# Fitting a minibinder to the sheet face of MT1780

The surface covered by this binder is a face of β-sheet, bordered by loops and a helix, on the uncharacterized protein MT1780 of Mycobacterium tuberculosis. Valine and leucine side chains lie there among charged residues, several of them arginines. The binder is a helical miniprotein of 65 residues.

Target sequence: MCGDQSDHVLQHWTVDISIDEHEGLTRAKARLRWREKELVGVGLARLNPADRNVPEIGDELSVARALSDLGKRMLKVSTHDIEAVTHQPARLLY

Starting binder: SMYELMNKVQAARSDATQEEIEIVSEAVFSKKALKRLLKETDSPAIKEAARLLIKIIEMYEKIRQ

Predicted complex (target, then binder):
Amino acid sequence: MCGDQSDHVLQHWTVDISIDEHEGLTRAKARLRWREKELVGVGLARLNPADRNVPEIGDELSVARALSDLGKRMLKVSTHDIEAVTHQPARLLY
Amino acid sequence: SMYELMNKVQAARSDATQEEIEIVSEAVFSKKALKRLLKETDSPAIKEAARLLIKIIEMYEKIRQ
Repeated sequence: MCGDQSDHVLQHWTVDISIDEHEGLTRAKARLRWREKELVGVGLARLNPADRNVPEIGDELSVARALSDLGKRMLKVSTHDIEAVTHQPARLLY
Repeated sequence: SMYELMNKVQAARSDATQEEIEIVSEAVFSKKALKRLLKETDSPAIKEAARLLIKIIEMYEKIRQ
């Protein structure tokens, strides 16, 4: 018999990522919505001109930066929510 | 490299609000829009990001020729 009988709350969240490319610049937006709140992380990458035929680099780098930005903004929200409950300063790393 | 120059834009945004980042984000494809934003904003974060992005666009244009 497995030890997985504990009740878990399962949620599914989706981050919508959009990518816009123009003349070697890539802009990625990573959007998360929850509980009437919305956060958008933005990442940018400018290809070296010699790499114009490898747009994957711009896509990958801009998306990585957008997700990192979104994560930082989510941590700020969590920090403020914790402080609102505890009435004490909080500092979250990552 | 252009990849590393963009790091400076990322750093300029580190203390910016989500609203400030989105404002700059909407202008990134247009040097004209960035110059307008630079003239019209009071935000130091938006100003610094816009100046860097204009410089990057101008360097890209020069190298491509």

All structures and binding effects described here are computed rather than measured, and they may be mistaken. Each trial makes one replacement in the current lead, meaning the best design so far, and is judged against it.

## Aromatic and aliphatic contacts around the sheet

The first trial, Y60W, is computed to be neutral and is not kept. Tyr60, in the binder's fourth helix, rests against target Glu23, Arg46 and Pro49. Tryptophan preserves these contacts, reaches target Gly24 and hydrogen-bonds to the Glu23 backbone. Either aromatic ring seems to cover this patch adequately.

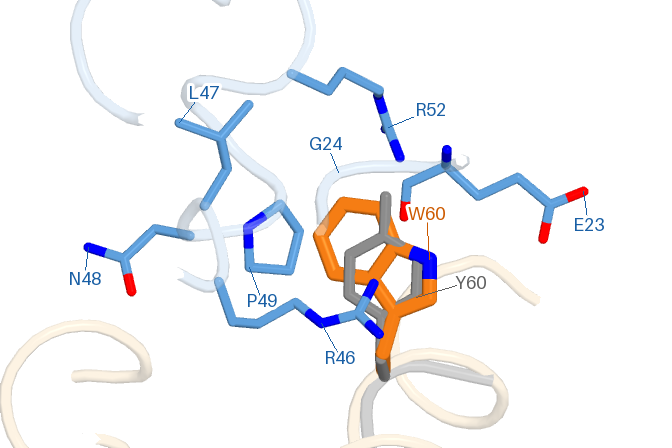
Y60W beside target Glu23, Gly24, Arg46 and Pro49, with the old side chain gray, the new one orange and target residues blue. Each close-up shows one of several predicted models, with close polar atoms joined by dashes; the text counts only contacts that most of the models share.

I21Y is expected to reduce affinity sharply. Ile21, in the binder's second helix, lies against target Val42 and Arg73. With tyrosine there is no reliable model of the complex, perhaps because the space is too tight for a long, rigid ring.

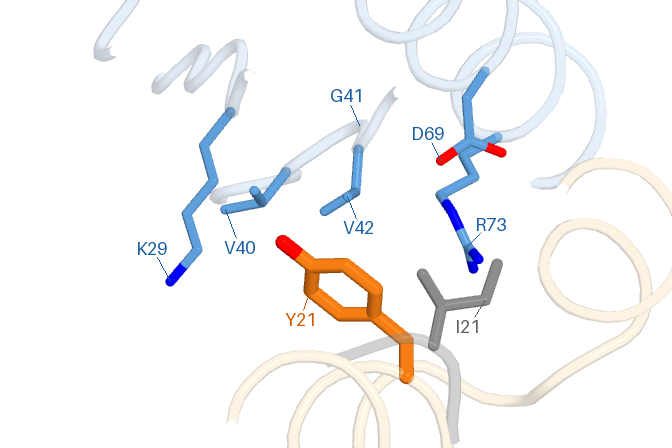
I21Y with target Val40, Val42, Asp69 and Arg73.

The replacement F29N is computed to be strongly unfavorable. From the loop after the second helix, binder Phe29 spreads across target Asp20, His22, Leu25 and Arg27. The asparagine variant cannot be placed with confidence, and a small amide is probably a poor substitute for that broad nonpolar face.

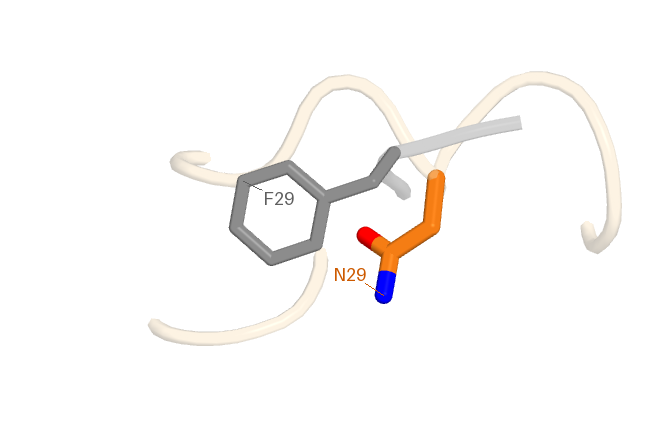
F29N, with the old binder laid onto the new pose and no target residue near enough to draw.

A large loss of affinity is expected from V28Y. Binder Val28 nestles among Leu25, Arg27 and Leu44 on the target's strands. Tyrosine leaves the binding mode uncertain, which suggests that the second helix lies too close to the sheet here to admit a ring.

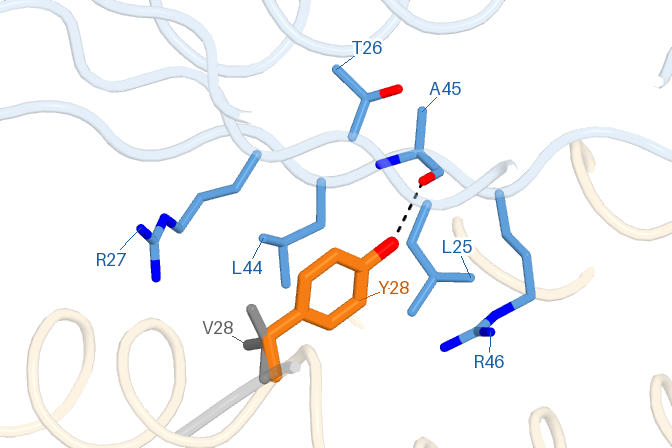
V28Y among target Leu25, Arg27 and Leu44.

## The rim of the interface

Q18E is computed to be highly unfavorable. Near the start of the second helix, binder Gln18 touches target Leu39 and hydrogen-bonds to the backbone of Val40. Glutamate gives up both for a salt bridge with target Arg73, and distant binder Met2 loses its backbone hydrogen bond to target Asn48. An amide can donate a hydrogen bond whereas a carboxylate cannot, so the link to the strand may be worth more than the new charge pair.

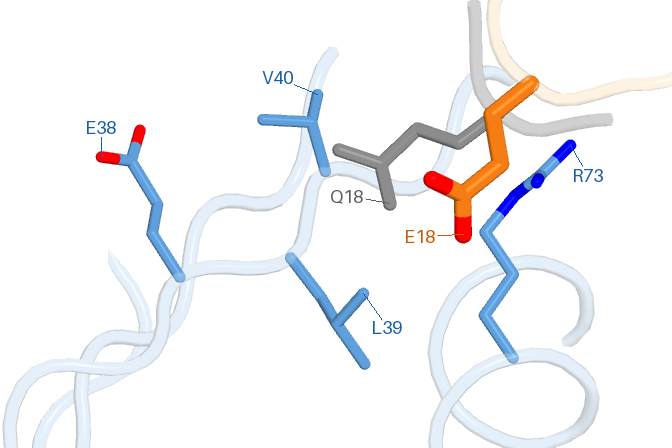
Q18E near target Leu39, Val40 and Arg73.

With R64W, affinity is expected to fall steeply. Binder Arg64, at the end of the fourth helix, only grazes target Glu23 and Pro49, yet the tryptophan variant has no dependable docked position. Such light contacts do not explain the result.

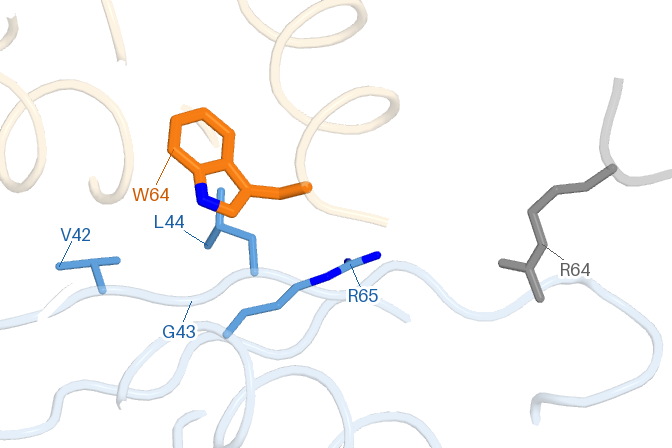
R64W, with the old binder superimposed on the new pose and target Val42, Leu44 and Arg65 drawn.

T17Y is also computed to be very unfavorable. Thr17, in the binder's first loop, merely brushes target Arg73, and with tyrosine the arrangement of the complex becomes doubtful. The contacts offer no reason, although threonine just ahead of a helix often caps it, a role that tyrosine fills poorly.

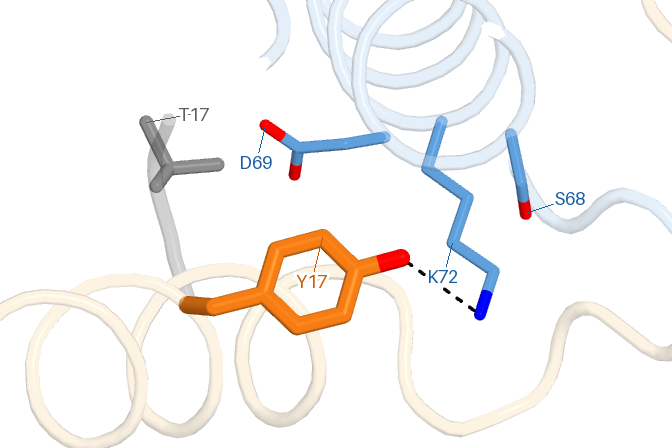
T17Y, with the old binder overlaid on the new pose, near target Ser68, Asp69 and Lys72.

Y60R is expected to reduce affinity greatly. It removes the binder ring that covers target Glu23, Arg46 and Pro49, and no trustworthy pose emerges. Since tryptophan is tolerated, the likely problems are the missing aromatic surface and a positive charge next to Arg46. The starting design remains the current lead.

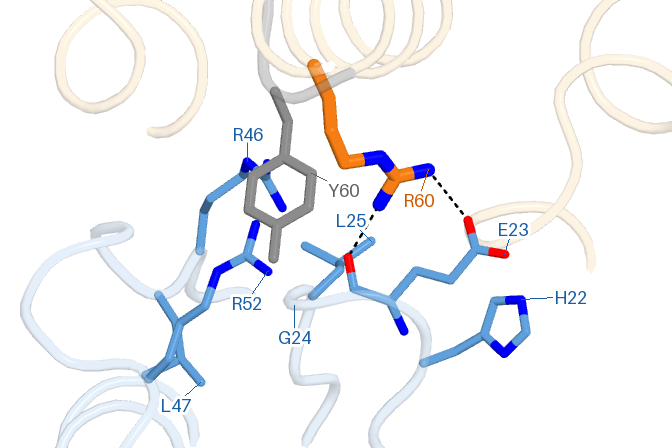
Y60R with target Glu23, Gly24, Leu25 and Arg46.

## Across the strands, from target Val42 to Arg46

I21L is computed to be favorable and enters the current lead. Leucine retains isoleucine's contact with target Val42 but leaves Arg73. Elsewhere, binder Gln10 gains hydrogen bonds to the backbone of target Val42 and Leu44, and binder Asp15 pairs with target Lys76, while binder Arg13 loses its salt bridge to target Asp69. Shifting the branch point without adding tyrosine's bulk may let the helices settle better on the sheet.

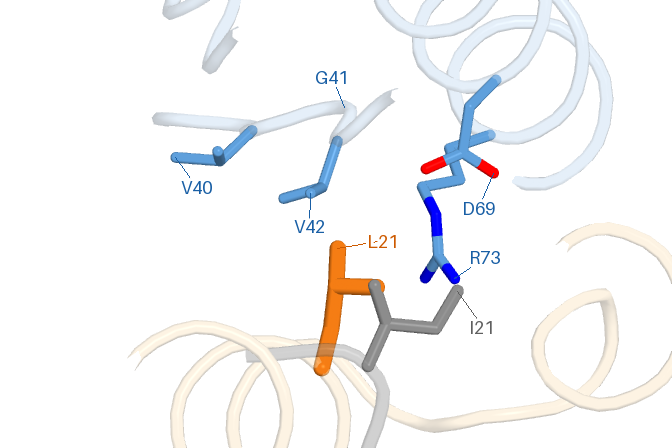
I21L beside target Val40, Val42 and Arg73.

For F29Q, the computed effect is severely unfavorable. The binder loses the ring that lies over target Asp20, His22, Leu25 and Arg27, and its placement becomes unreliable. Glutamine is longer than asparagine but fares similarly, pointing to a need for flat, nonpolar surface.

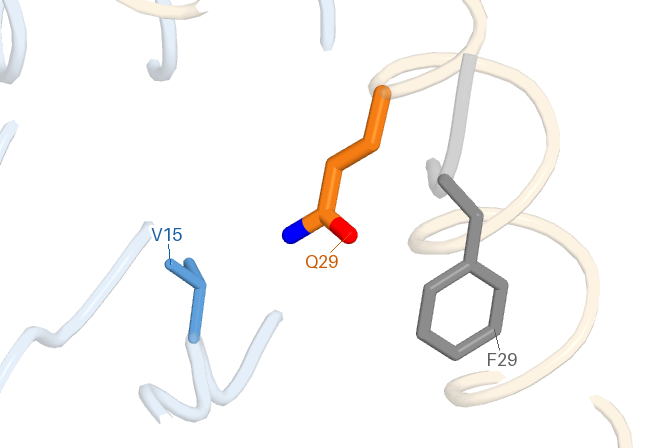
F29Q, with the old binder laid over the new pose and target Val15 drawn.

I56D is expected to enhance affinity and is carried forward. In the binder's fourth helix, Ile56 simply leans on target Arg46. Aspartate keeps that contact and adds a salt bridge, plausibly giving the charged group a partner where it had only hydrocarbon. The predicted gain comes even though binder Met2 parts from target Leu47 and Asn48.

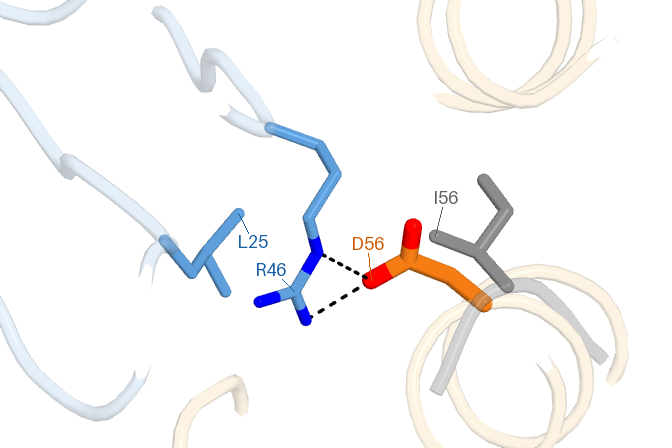
I56D with target Leu25 and Arg46.

M2E is expected to leave affinity about the same, so methionine stays. Both side chains reach from the binder's first helix to target Arg46, and glutamate adds a hydrogen bond to that residue's backbone and a salt bridge with target Arg65. However, binder Asn7 and Gln10 lose their own contacts with Arg65, so the gains and losses may cancel.

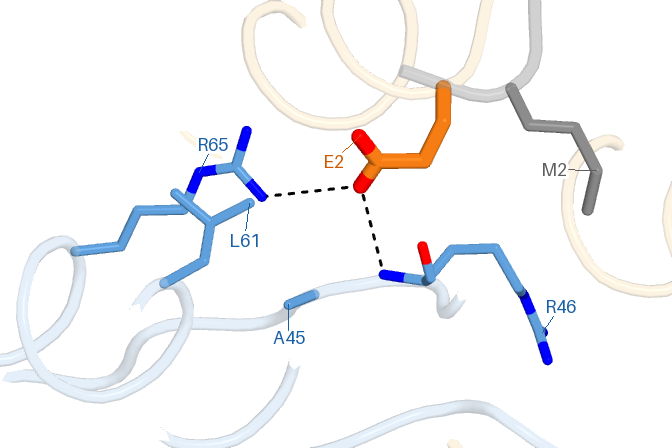
M2E near target Arg46, Leu61 and Arg65.

## Beside the target's arginines

A16L is computed to be slightly favorable and joins the current lead. In the binder's first loop, alanine and leucine make the same backbone hydrogen bond to target Arg73. Hydrogen bonds from binder Asn7 to target Arg65 and from binder Ser14 to target Lys76 disappear. Nothing in these contacts accounts for the small gain.

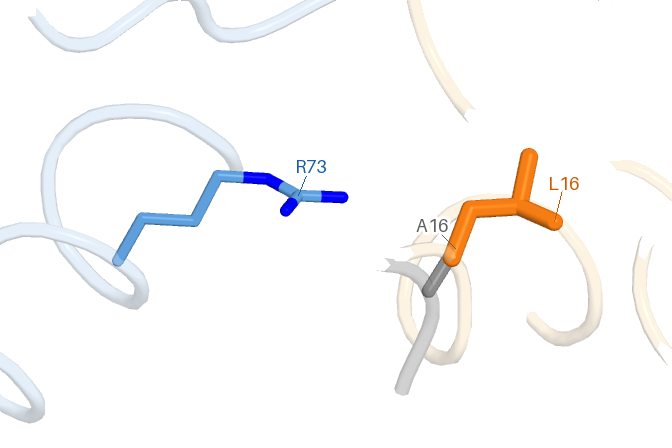
A16L next to target Arg73.

Reduced affinity is expected for S25W. Binder Ser25, in the second helix, touches target Val42 and makes a backbone hydrogen bond to Arg27. Tryptophan keeps both and lies along target Arg27 and Lys29, but binder Glu26 loses its salt bridge to Lys29, and binder Val28 lifts away from target Leu25 and Arg27. The large ring appears to make room at its neighbors' expense.

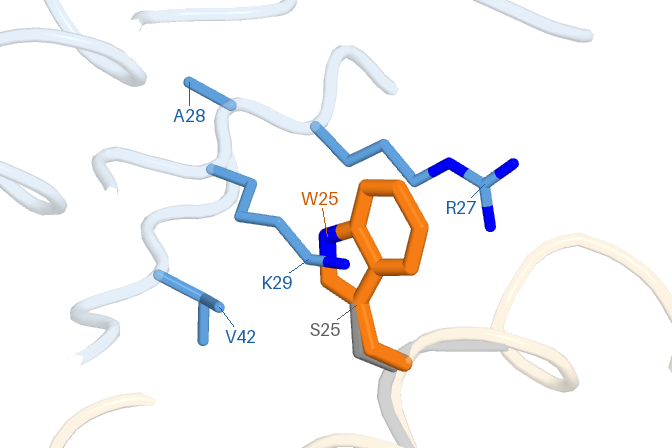
S25W among target Arg27, Lys29 and Val42.

D56S makes little computed difference, and aspartate is retained. Serine exchanges the salt bridge with target Arg46 for a hydrogen bond, while binder Asn7 regains its bond to target Arg65. Taken with I56D, this suggests that a small polar partner for Arg46 matters more than a full negative charge.

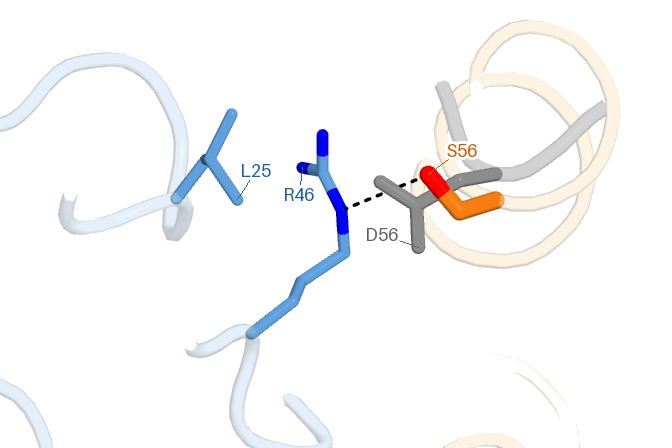
D56S beside target Leu25 and Arg46.

R13I is expected to enhance affinity slightly and is adopted. In the current lead, Arg13 of the first helix contacts target Val42 and makes a backbone hydrogen bond to Arg73. Isoleucine preserves that bond and rests on target Leu44 instead. Binder Asn7 and Gln10 recover hydrogen bonds to target Arg65 and Val42, respectively, and binder Leu21 reaches target Val40. A nonpolar side chain probably suits this patch better than another positive charge near the target's arginines.

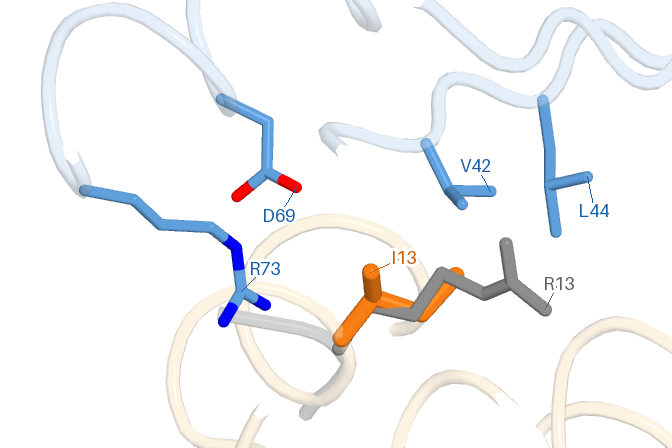
R13I with target Val42, Leu44, Asp69 and Arg73.

## The target's strand backbone

The trial of Q10H is computed to be neutral, leaving the current lead unchanged. Binder Gln10 hydrogen-bonds to the backbone of target Val42 and Leu44 and lies against Arg65. Histidine keeps the Leu44 bond and the Arg65 contact, and its added packing against Leu44 may offset the loss of the Val42 bond and of binder Asn7's bond to Arg65.

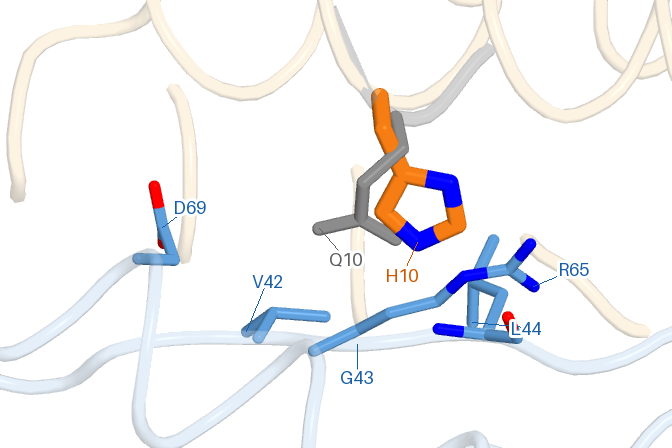
Q10H alongside target Val42, Leu44 and Arg65.

No appreciable change in affinity is expected from Q10N, so glutamine remains. The shorter amide lets go of target Val42 and Arg65, but still bonds to the Leu44 backbone and now also presses against that residue. Glutamine, histidine and asparagine all share the Leu44 hydrogen bond, which may be why they perform alike.

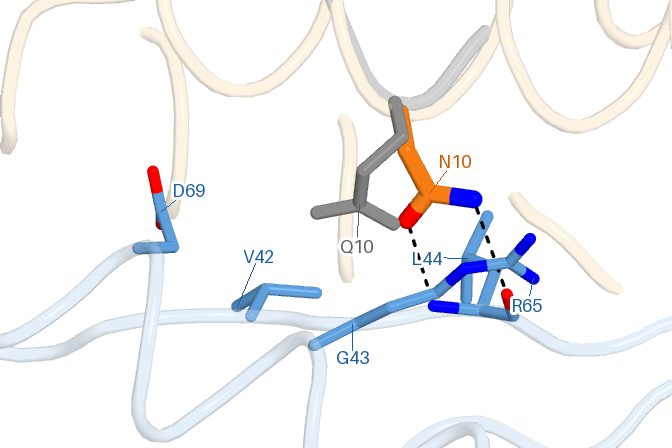
Q10N near target Val42, Gly43, Leu44 and Arg65.

## The interface as a whole

The best design combines R13I, A16L, I21L and I56D. It is computed to be far more favorable than the start, and its interface is predicted with confidence.

Final binder: SMYELMNKVQAAISDLTQEELEIVSEAVFSKKALKRLLKETDSPAIKEAARLLIKDIEMYEKIRQ

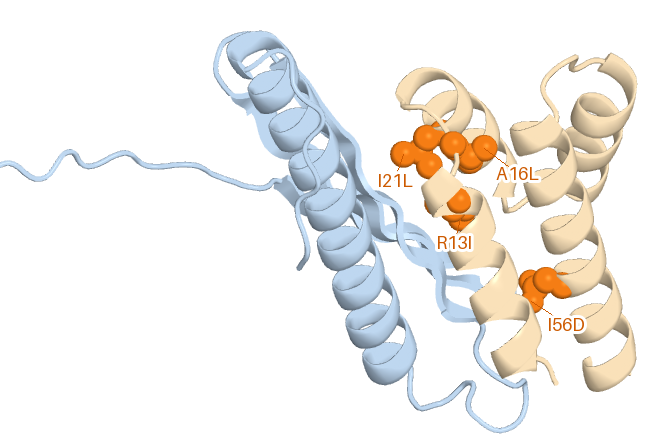
The final complex, with the target pale blue, the binder pale orange and the side chains from R13I, A16L, I21L and I56D as orange spheres.

Over the target's sheet, the predictions favor closely fitted nonpolar side chains: binder Leu21 on target Val40 and Val42, binder Val28 among target Leu25, Arg27 and Leu44, and the ring of binder Phe29 over target His22 and Leu25. Binder Ile13 and Leu16 bring smaller predicted benefits.

Around target Arg46, they favor a small polar residue at binder position 56, either aspartate or serine, and an aromatic ring at 60. Along the target's backbone, they favor hydrogen-bond donors, with glutamine at binder position 18 and glutamine, histidine or asparagine at 10.

The binder replacements predicted to be harmful are large rings at 17, 21, 25, 28 and 64, amides at 29, glutamate at 18 and arginine at 60. In these models, a new contact is most useful when it suits the local chemistry and leaves the neighboring packing in place.